# A minibinder against lumazine synthase, round by round

A tryptophan on a β-strand is the landmark of this site on 6,7-dimethyl-8-ribityllumazine synthase from Chloroflexota. The structures and binding outcomes described here were all computed, with no measurements behind them.

Target sequence: MSKSKKIAIITSSFNSEITVNLYDGALNTLLSNDIPKENIESFWVPGALEIPFVASKLAKDKKIDGAIALGAIIKGDTNHNELVSENAYSGCMQVSLNYNIPITLGIISADNLKLAQVRSQDIKADATHPDIKQPVNYGQSAAKALLDIFSLNL

Starting binder, 92 residues: QFEEEYSREELRRLVKLLKRIVERMEEGDGMTEEQMVNIIRNTIQKFFGRAIDPDEFRDELREIFYGLKEMEDEEDEERVIRLVQRLAREVQ

That tryptophan, target Trp44, lay against binder Arg24, Met25 and Met31. The binder's first helix met the target helix bearing Glu17, Val20 and Asp24, the following loop paired with the strand, and the second helix reached target Ser13, Asn15 and Glu17. Each round altered the working design, meaning the best one so far.

## Round 1

With tryptophan in place of binder Arg24 and aspartate in place of Met31, predicted binding was far weaker than in the working design. Arginine had formed a salt bridge with target Asp24, and both old residues had rested on target Trp44. The variant could not be placed reliably, and either loss might have been responsible.

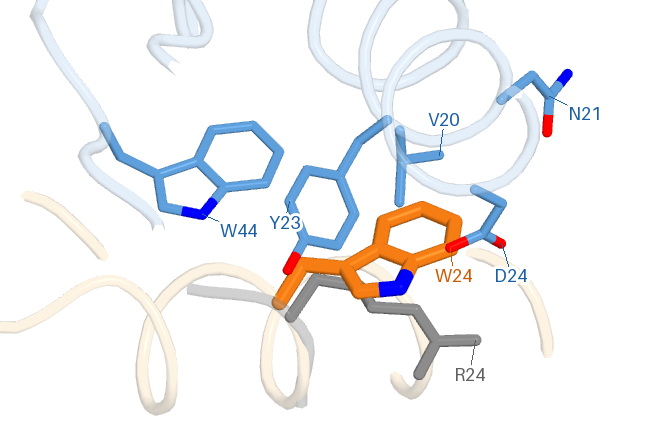
Tryptophan (orange) in place of binder Arg24 (gray), overlaid on the earlier pose near target Asp24 and Trp44 (blue). These views use one predicted model apiece and draw its polar contacts as dashes; the description keeps to bonds found in a majority of the models.

## Round 2

With valine in place of binder Ile21 and isoleucine in place of Gln35, computed affinity fell sharply. Ile21 had covered target Ser16 and Val20, while Gln35 had no lasting contact. Valine may have been too short, but no dependable complex emerged to confirm this.

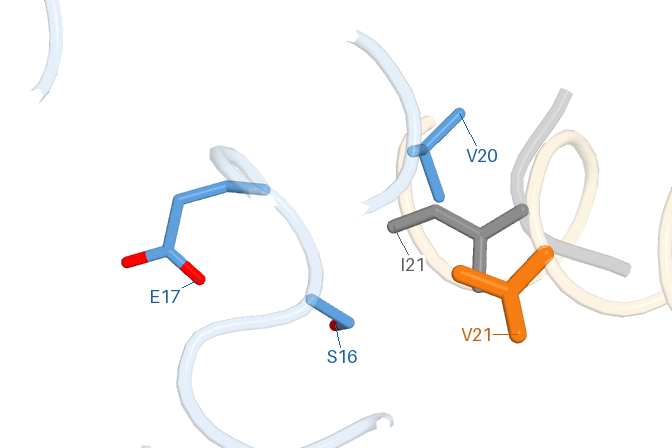
Valine in place of binder Ile21, near target Ser16 and Val20.

## Round 3

Given proline in place of binder Arg20 and methionine in place of Lys46, binding was expected to be much poorer. The old residues had formed salt bridges with target Asp24 and Glu17, respectively. Both charges disappeared, proline probably strained the first helix, and the binder's position became uncertain.

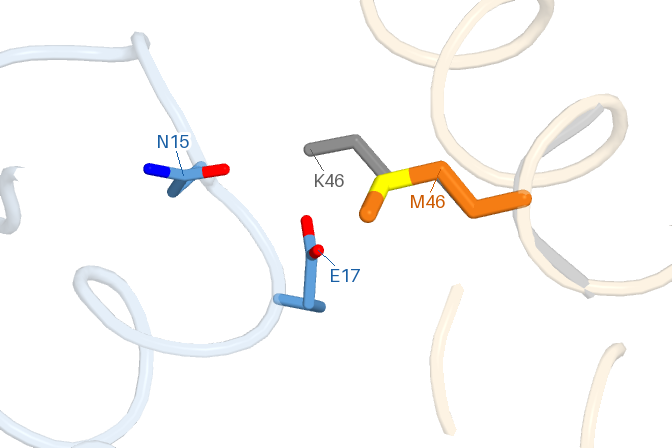
Methionine in place of binder Lys46, overlaid on the earlier pose near target Asn15 and Glu17.

## Round 4

The predicted effect of valine in place of binder Thr43 and glutamate in place of Asp55 was an improvement, and both entered the working design. Position 43 only grazed target Ser16 and Glu17 before and after, and loop position 55 had no steady partner, so the contacts left the gain unexplained.

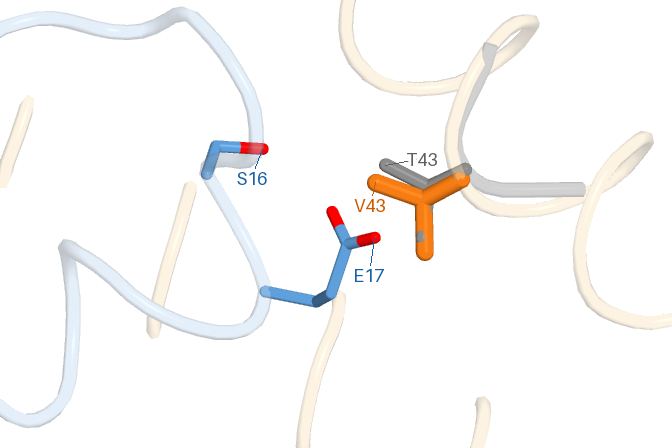
Valine in place of binder Thr43, near target Ser16 and Glu17.

## Round 5

Introduced together, threonine in place of binder Ile39 and proline in place of Glu75 improved modelled binding, and both were kept. Threonine, on the second helix, preserved the packing against target Ser13 and added a hydrogen bond, plausibly suiting that polar neighbor. Binder Met31 also took over from Met25 against this serine. Position 75 lay outside the interface, though an indirect contribution remained possible.

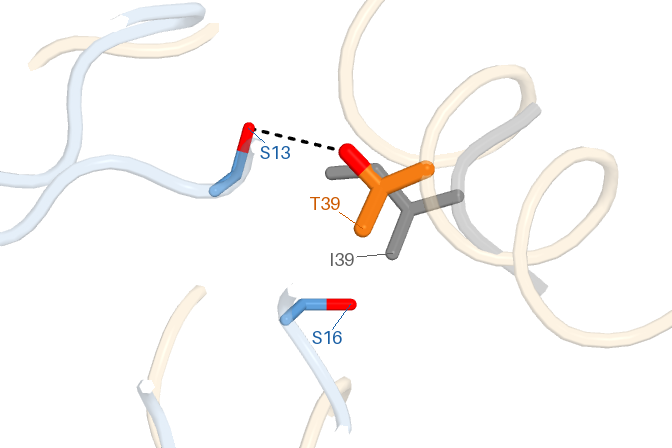
Threonine in place of binder Ile39, near target Ser13 and Ser16.

## Round 6

With serine in place of binder Gly30 and isoleucine in place of Met31, predicted binding was much weaker. Methionine had spanned target Ser13, Trp44 and Val45, whereas isoleucine merely brushed Trp44. Binder Asp29 lost its backbone hydrogen bond to that tryptophan, suggesting a distorted loop, and binder Thr39 lost its bond to target Ser13.

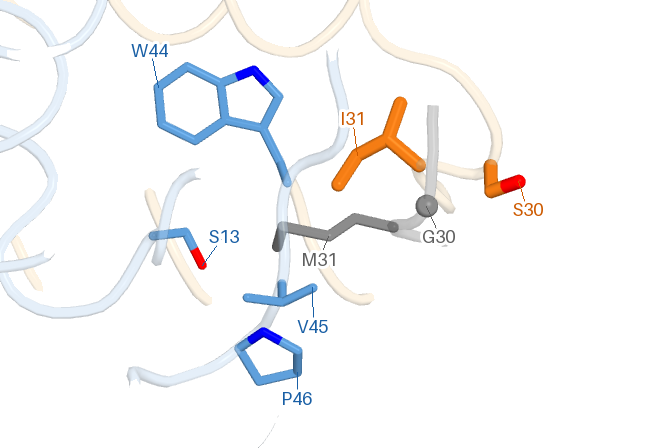
Serine and isoleucine in place of binder Gly30 and Met31, near target Ser13, Trp44 and Val45.

## Round 7

With tyrosine in place of binder Ile21 and lysine in place of Met25, computed affinity dropped steeply. The old pair had supplied nonpolar contact with target Val20 and Trp44. Added bulk or charge may have spoiled that fit, but the variant gave no trustworthy arrangement to inspect.

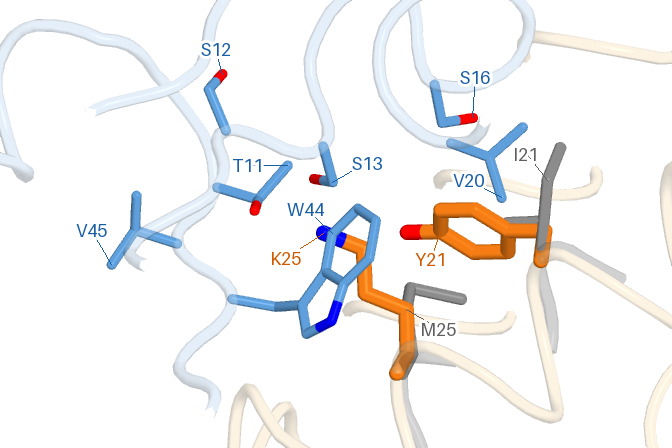
Tyrosine and lysine in place of binder Ile21 and Met25, overlaid on the earlier pose near target Val20 and Trp44.

## Round 8

Given phenylalanine in place of binder Met31 and glutamate in place of Asp59, binding was expected to be poorer. The ring kept methionine's partners and added target Pro46, but binder Thr39 lost its hydrogen bond to target Ser13. Position 59 stayed off the interface. The rigid ring may have fitted less well despite touching more.

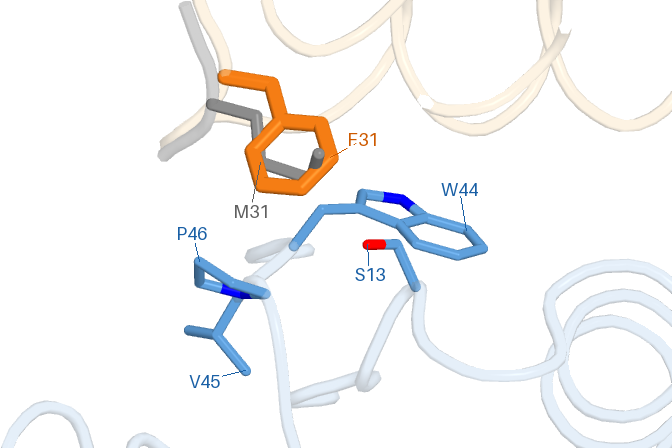
Phenylalanine in place of binder Met31, near target Trp44 and Pro46.

## Round 9

The predicted effect of histidine in place of binder Arg24 and serine in place of Thr39 was a reduction in binding. Histidine still lay against target Val20, Tyr23 and Trp44, but offered target Asp24 a hydrogen bond instead of a salt bridge, probably a poor trade. Serine hydrogen-bonded to target Ser16 rather than Ser13.

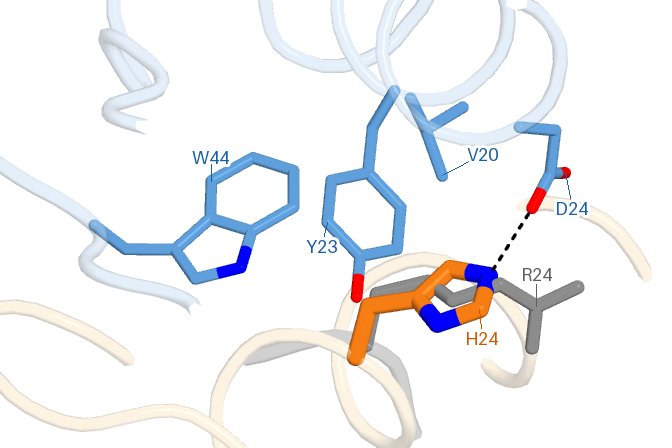
Histidine in place of binder Arg24, near target Tyr23, Asp24 and Trp44.

## Round 10

Introduced together, phenylalanine in place of binder Met31 and arginine in place of Glu70 were a setback for modelled binding. Position 70 made no steady contact, while the ring again reached target Pro46 and binder Thr39 again lost its hydrogen bond. The echo of round 8 pointed toward phenylalanine as the cause.

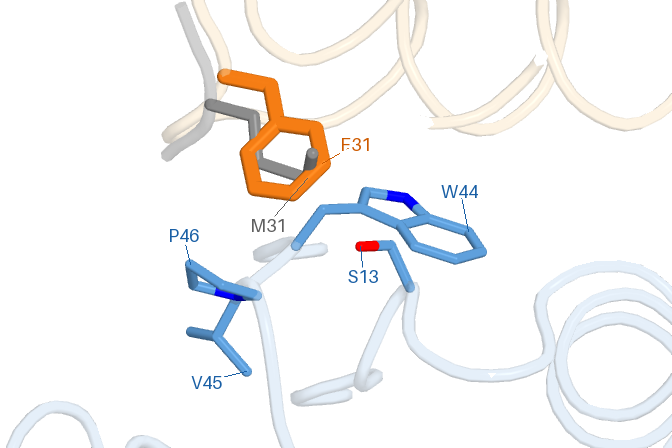
Phenylalanine in place of binder Met31, near target Ser13, Trp44 and Pro46.

## Round 11

With leucine in place of binder Arg20 and isoleucine in place of Thr39, predicted binding was far weaker. No convincing complex formed. Leucine could not reproduce arginine's bonds to target Asn21 and Asp24, probably the larger loss, since the starting binder had docked with Ile39.

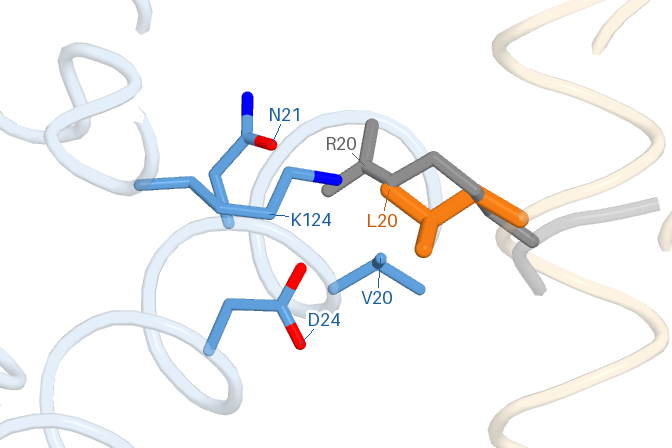
Leucine in place of binder Arg20, near target Asn21 and Asp24.

## Round 12

With glutamate in place of binder Arg12 and lysine in place of Asp29, computed affinity increased, and both joined the working design. Aspartate had held a negative charge beside target Glu41. Lysine made a salt bridge there and retained the backbone hydrogen bonds to target Ser42 and Trp44. Turning repulsion into attraction was the likeliest explanation, although position 12, off the interface, was not tested alone. The gain came even though binder Thr39 lost its hydrogen bond.

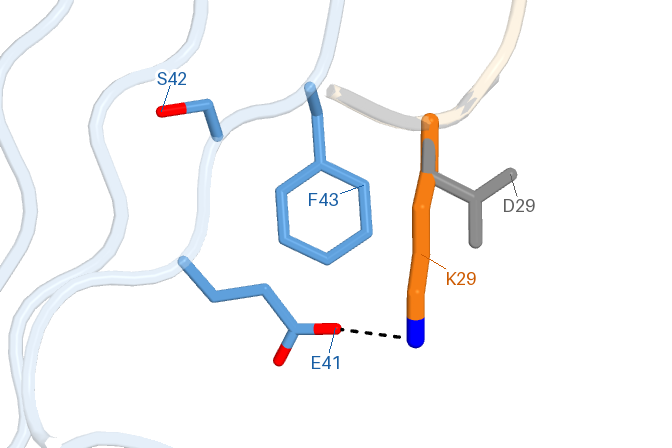
Lysine in place of binder Asp29, near target Glu41, Ser42 and Phe43.

## Round 13

Given glycine in place of binder Ile21 and lysine in place of Arg24, binding was expected to be much poorer. Lysine kept the salt bridge to target Asp24 but left target Val20, which glycine scarcely reached. Charge apparently could not compensate for lost packing, and glycine may also have loosened the helix.

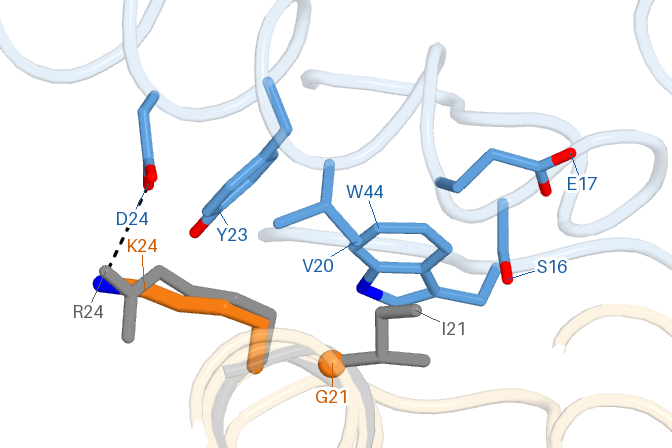
Glycine and lysine in place of binder Ile21 and Arg24, near target Val20 and Asp24.

## Round 14

The predicted effect of leucine in place of binder Ile21 and lysine in place of Met25 was a large reduction in binding. Leucine kept isoleucine's partners, and lysine added hydrogen bonds to target Ser13 and Ser16, but binder Arg24 no longer packed against target Trp44. That loss, or partial burial of lysine's charge, may have outweighed the new bonds.

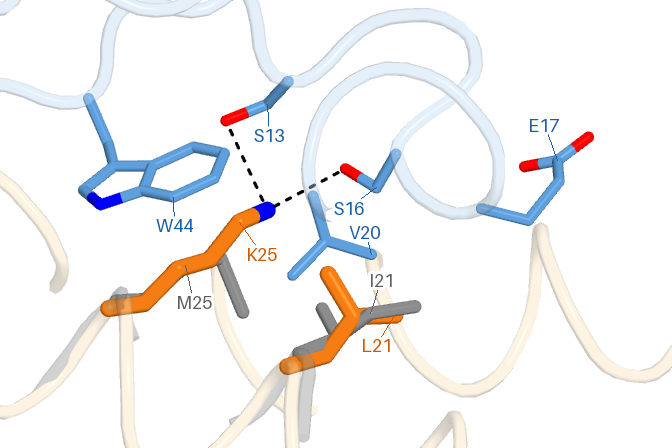
Leucine and lysine in place of binder Ile21 and Met25, near target Ser13, Ser16 and Trp44.

## Round 15

Introduced together, phenylalanine in place of binder Leu17 and lysine in place of Gln35 were a major setback for modelled binding. The ring only skimmed target Glu17, where leucine had packed, and lysine lost a faint contact with target Pro46. Binder Ile21 and Arg24 stopped packing against target Ser16 and Trp44, respectively, suggesting that the first helix had shifted.

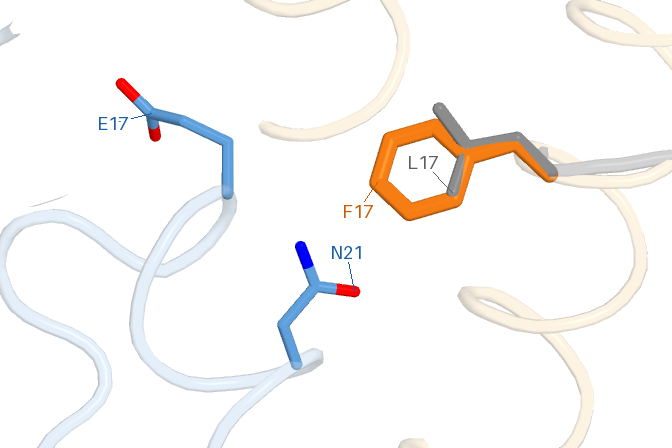
Phenylalanine in place of binder Leu17, near target Glu17 and Asn21, with the old binder overlaid on the new pose.

## Round 16

With lysine in place of binder Arg20 and alanine in place of Gly28, predicted binding was far weaker. Lysine retained arginine's contacts. Alanine pressed against target Ser42 and Trp44, which glycine had hardly touched, and binder Arg24 lost its backbone hydrogen bond with that tryptophan. The added methyl group may have crowded the loop.

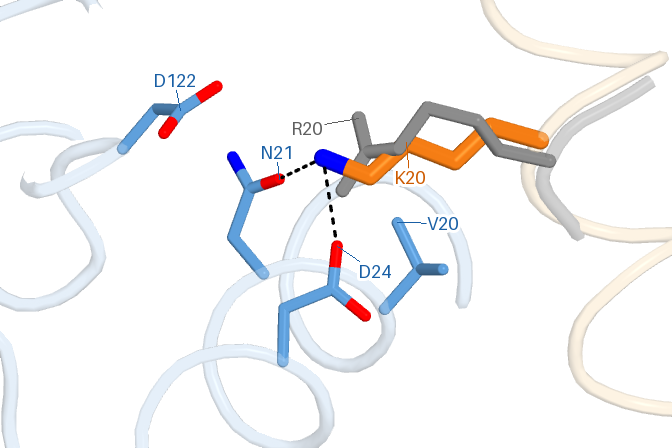
Lysine in place of binder Arg20, near target Val20, Asn21 and Asp24.

## Round 17

With lysine in place of binder Arg20 and glutamate in place of Lys29, computed affinity decreased. Position 20 again kept its contacts, while glutamate exchanged the salt bridge with target Glu41 for a like-charge pairing. This agreed with round 12, though lysine at 20 might have carried its own cost.

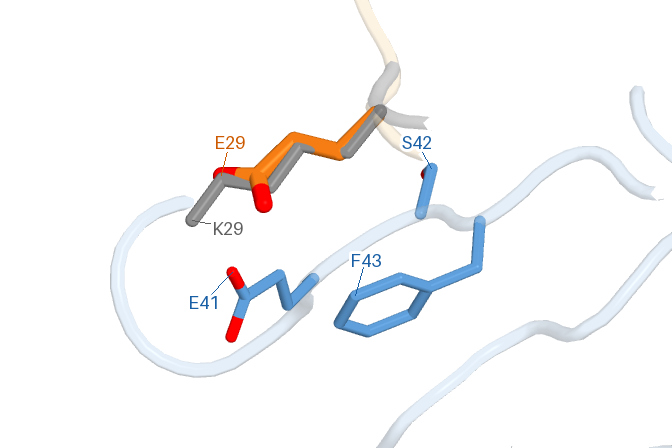
Glutamate in place of binder Lys29, near target Glu41 and Phe43.

## Round 18

Given methionine in place of binder Arg20 and isoleucine in place of Thr39, binding was expected to be much poorer. Methionine still covered target Val20 but made neither the hydrogen bond to target Asn21 nor the salt bridge to target Asp24. Position 39 touched only lightly either way, so those missing bonds seemed the likelier cause.

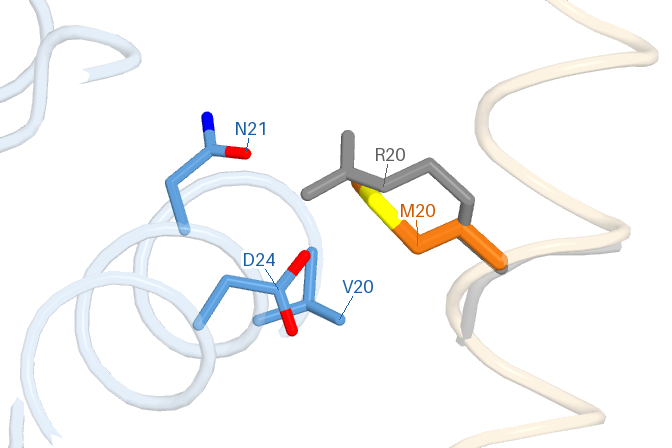
Methionine in place of binder Arg20, near target Val20, Asn21 and Asp24.

## What this target wants from a binder

The best design came from round 12 and was predicted to bind far better than the start. It carried the replacements Glu12, Lys29, Thr39, Val43, Glu55 and Pro75.

Final binder: QFEEEYSREELERLVKLLKRIVERMEEGKGMTEEQMVNTIRNVIQKFFGRAIDPEEFRDELREIFYGLKEMEDEPDEERVIRLVQRLAREVQ

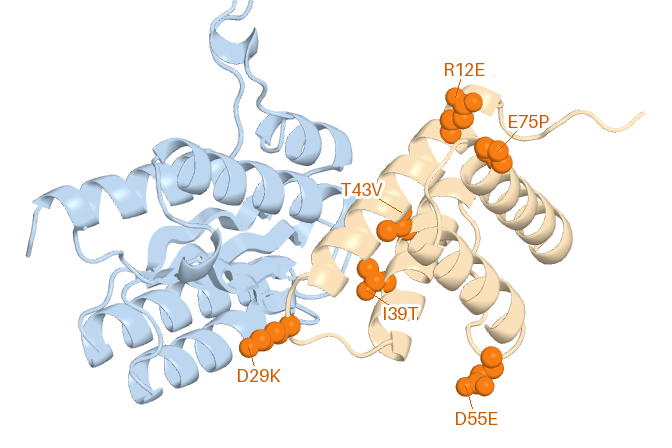
The final complex, with the target pale blue, the binder pale orange and side chains changed from the start as orange spheres.

The predictions favored positive side chains facing the target's acids: binder Arg20 and Arg24 at target Asp24, binder Lys29 at target Glu41, and binder Lys46 at target Glu17. They also favored medium-sized nonpolar residues, with binder Leu17 and Ile21 on the target helix and flexible Met25 and Met31 against target Trp44. Binder Thr39 and Val43 accompanied gains at the rim.

The models preferred a loop that kept binder Gly28, Gly30 and its backbone pairing with the target strand. They disfavored an acid at binder position 29, loss of charge at 20 or 24, lysine at 25, a smaller residue at 21, and aromatic rings at 17, 21 or 31. Because replacements came in pairs, each single-position preference remains an inference.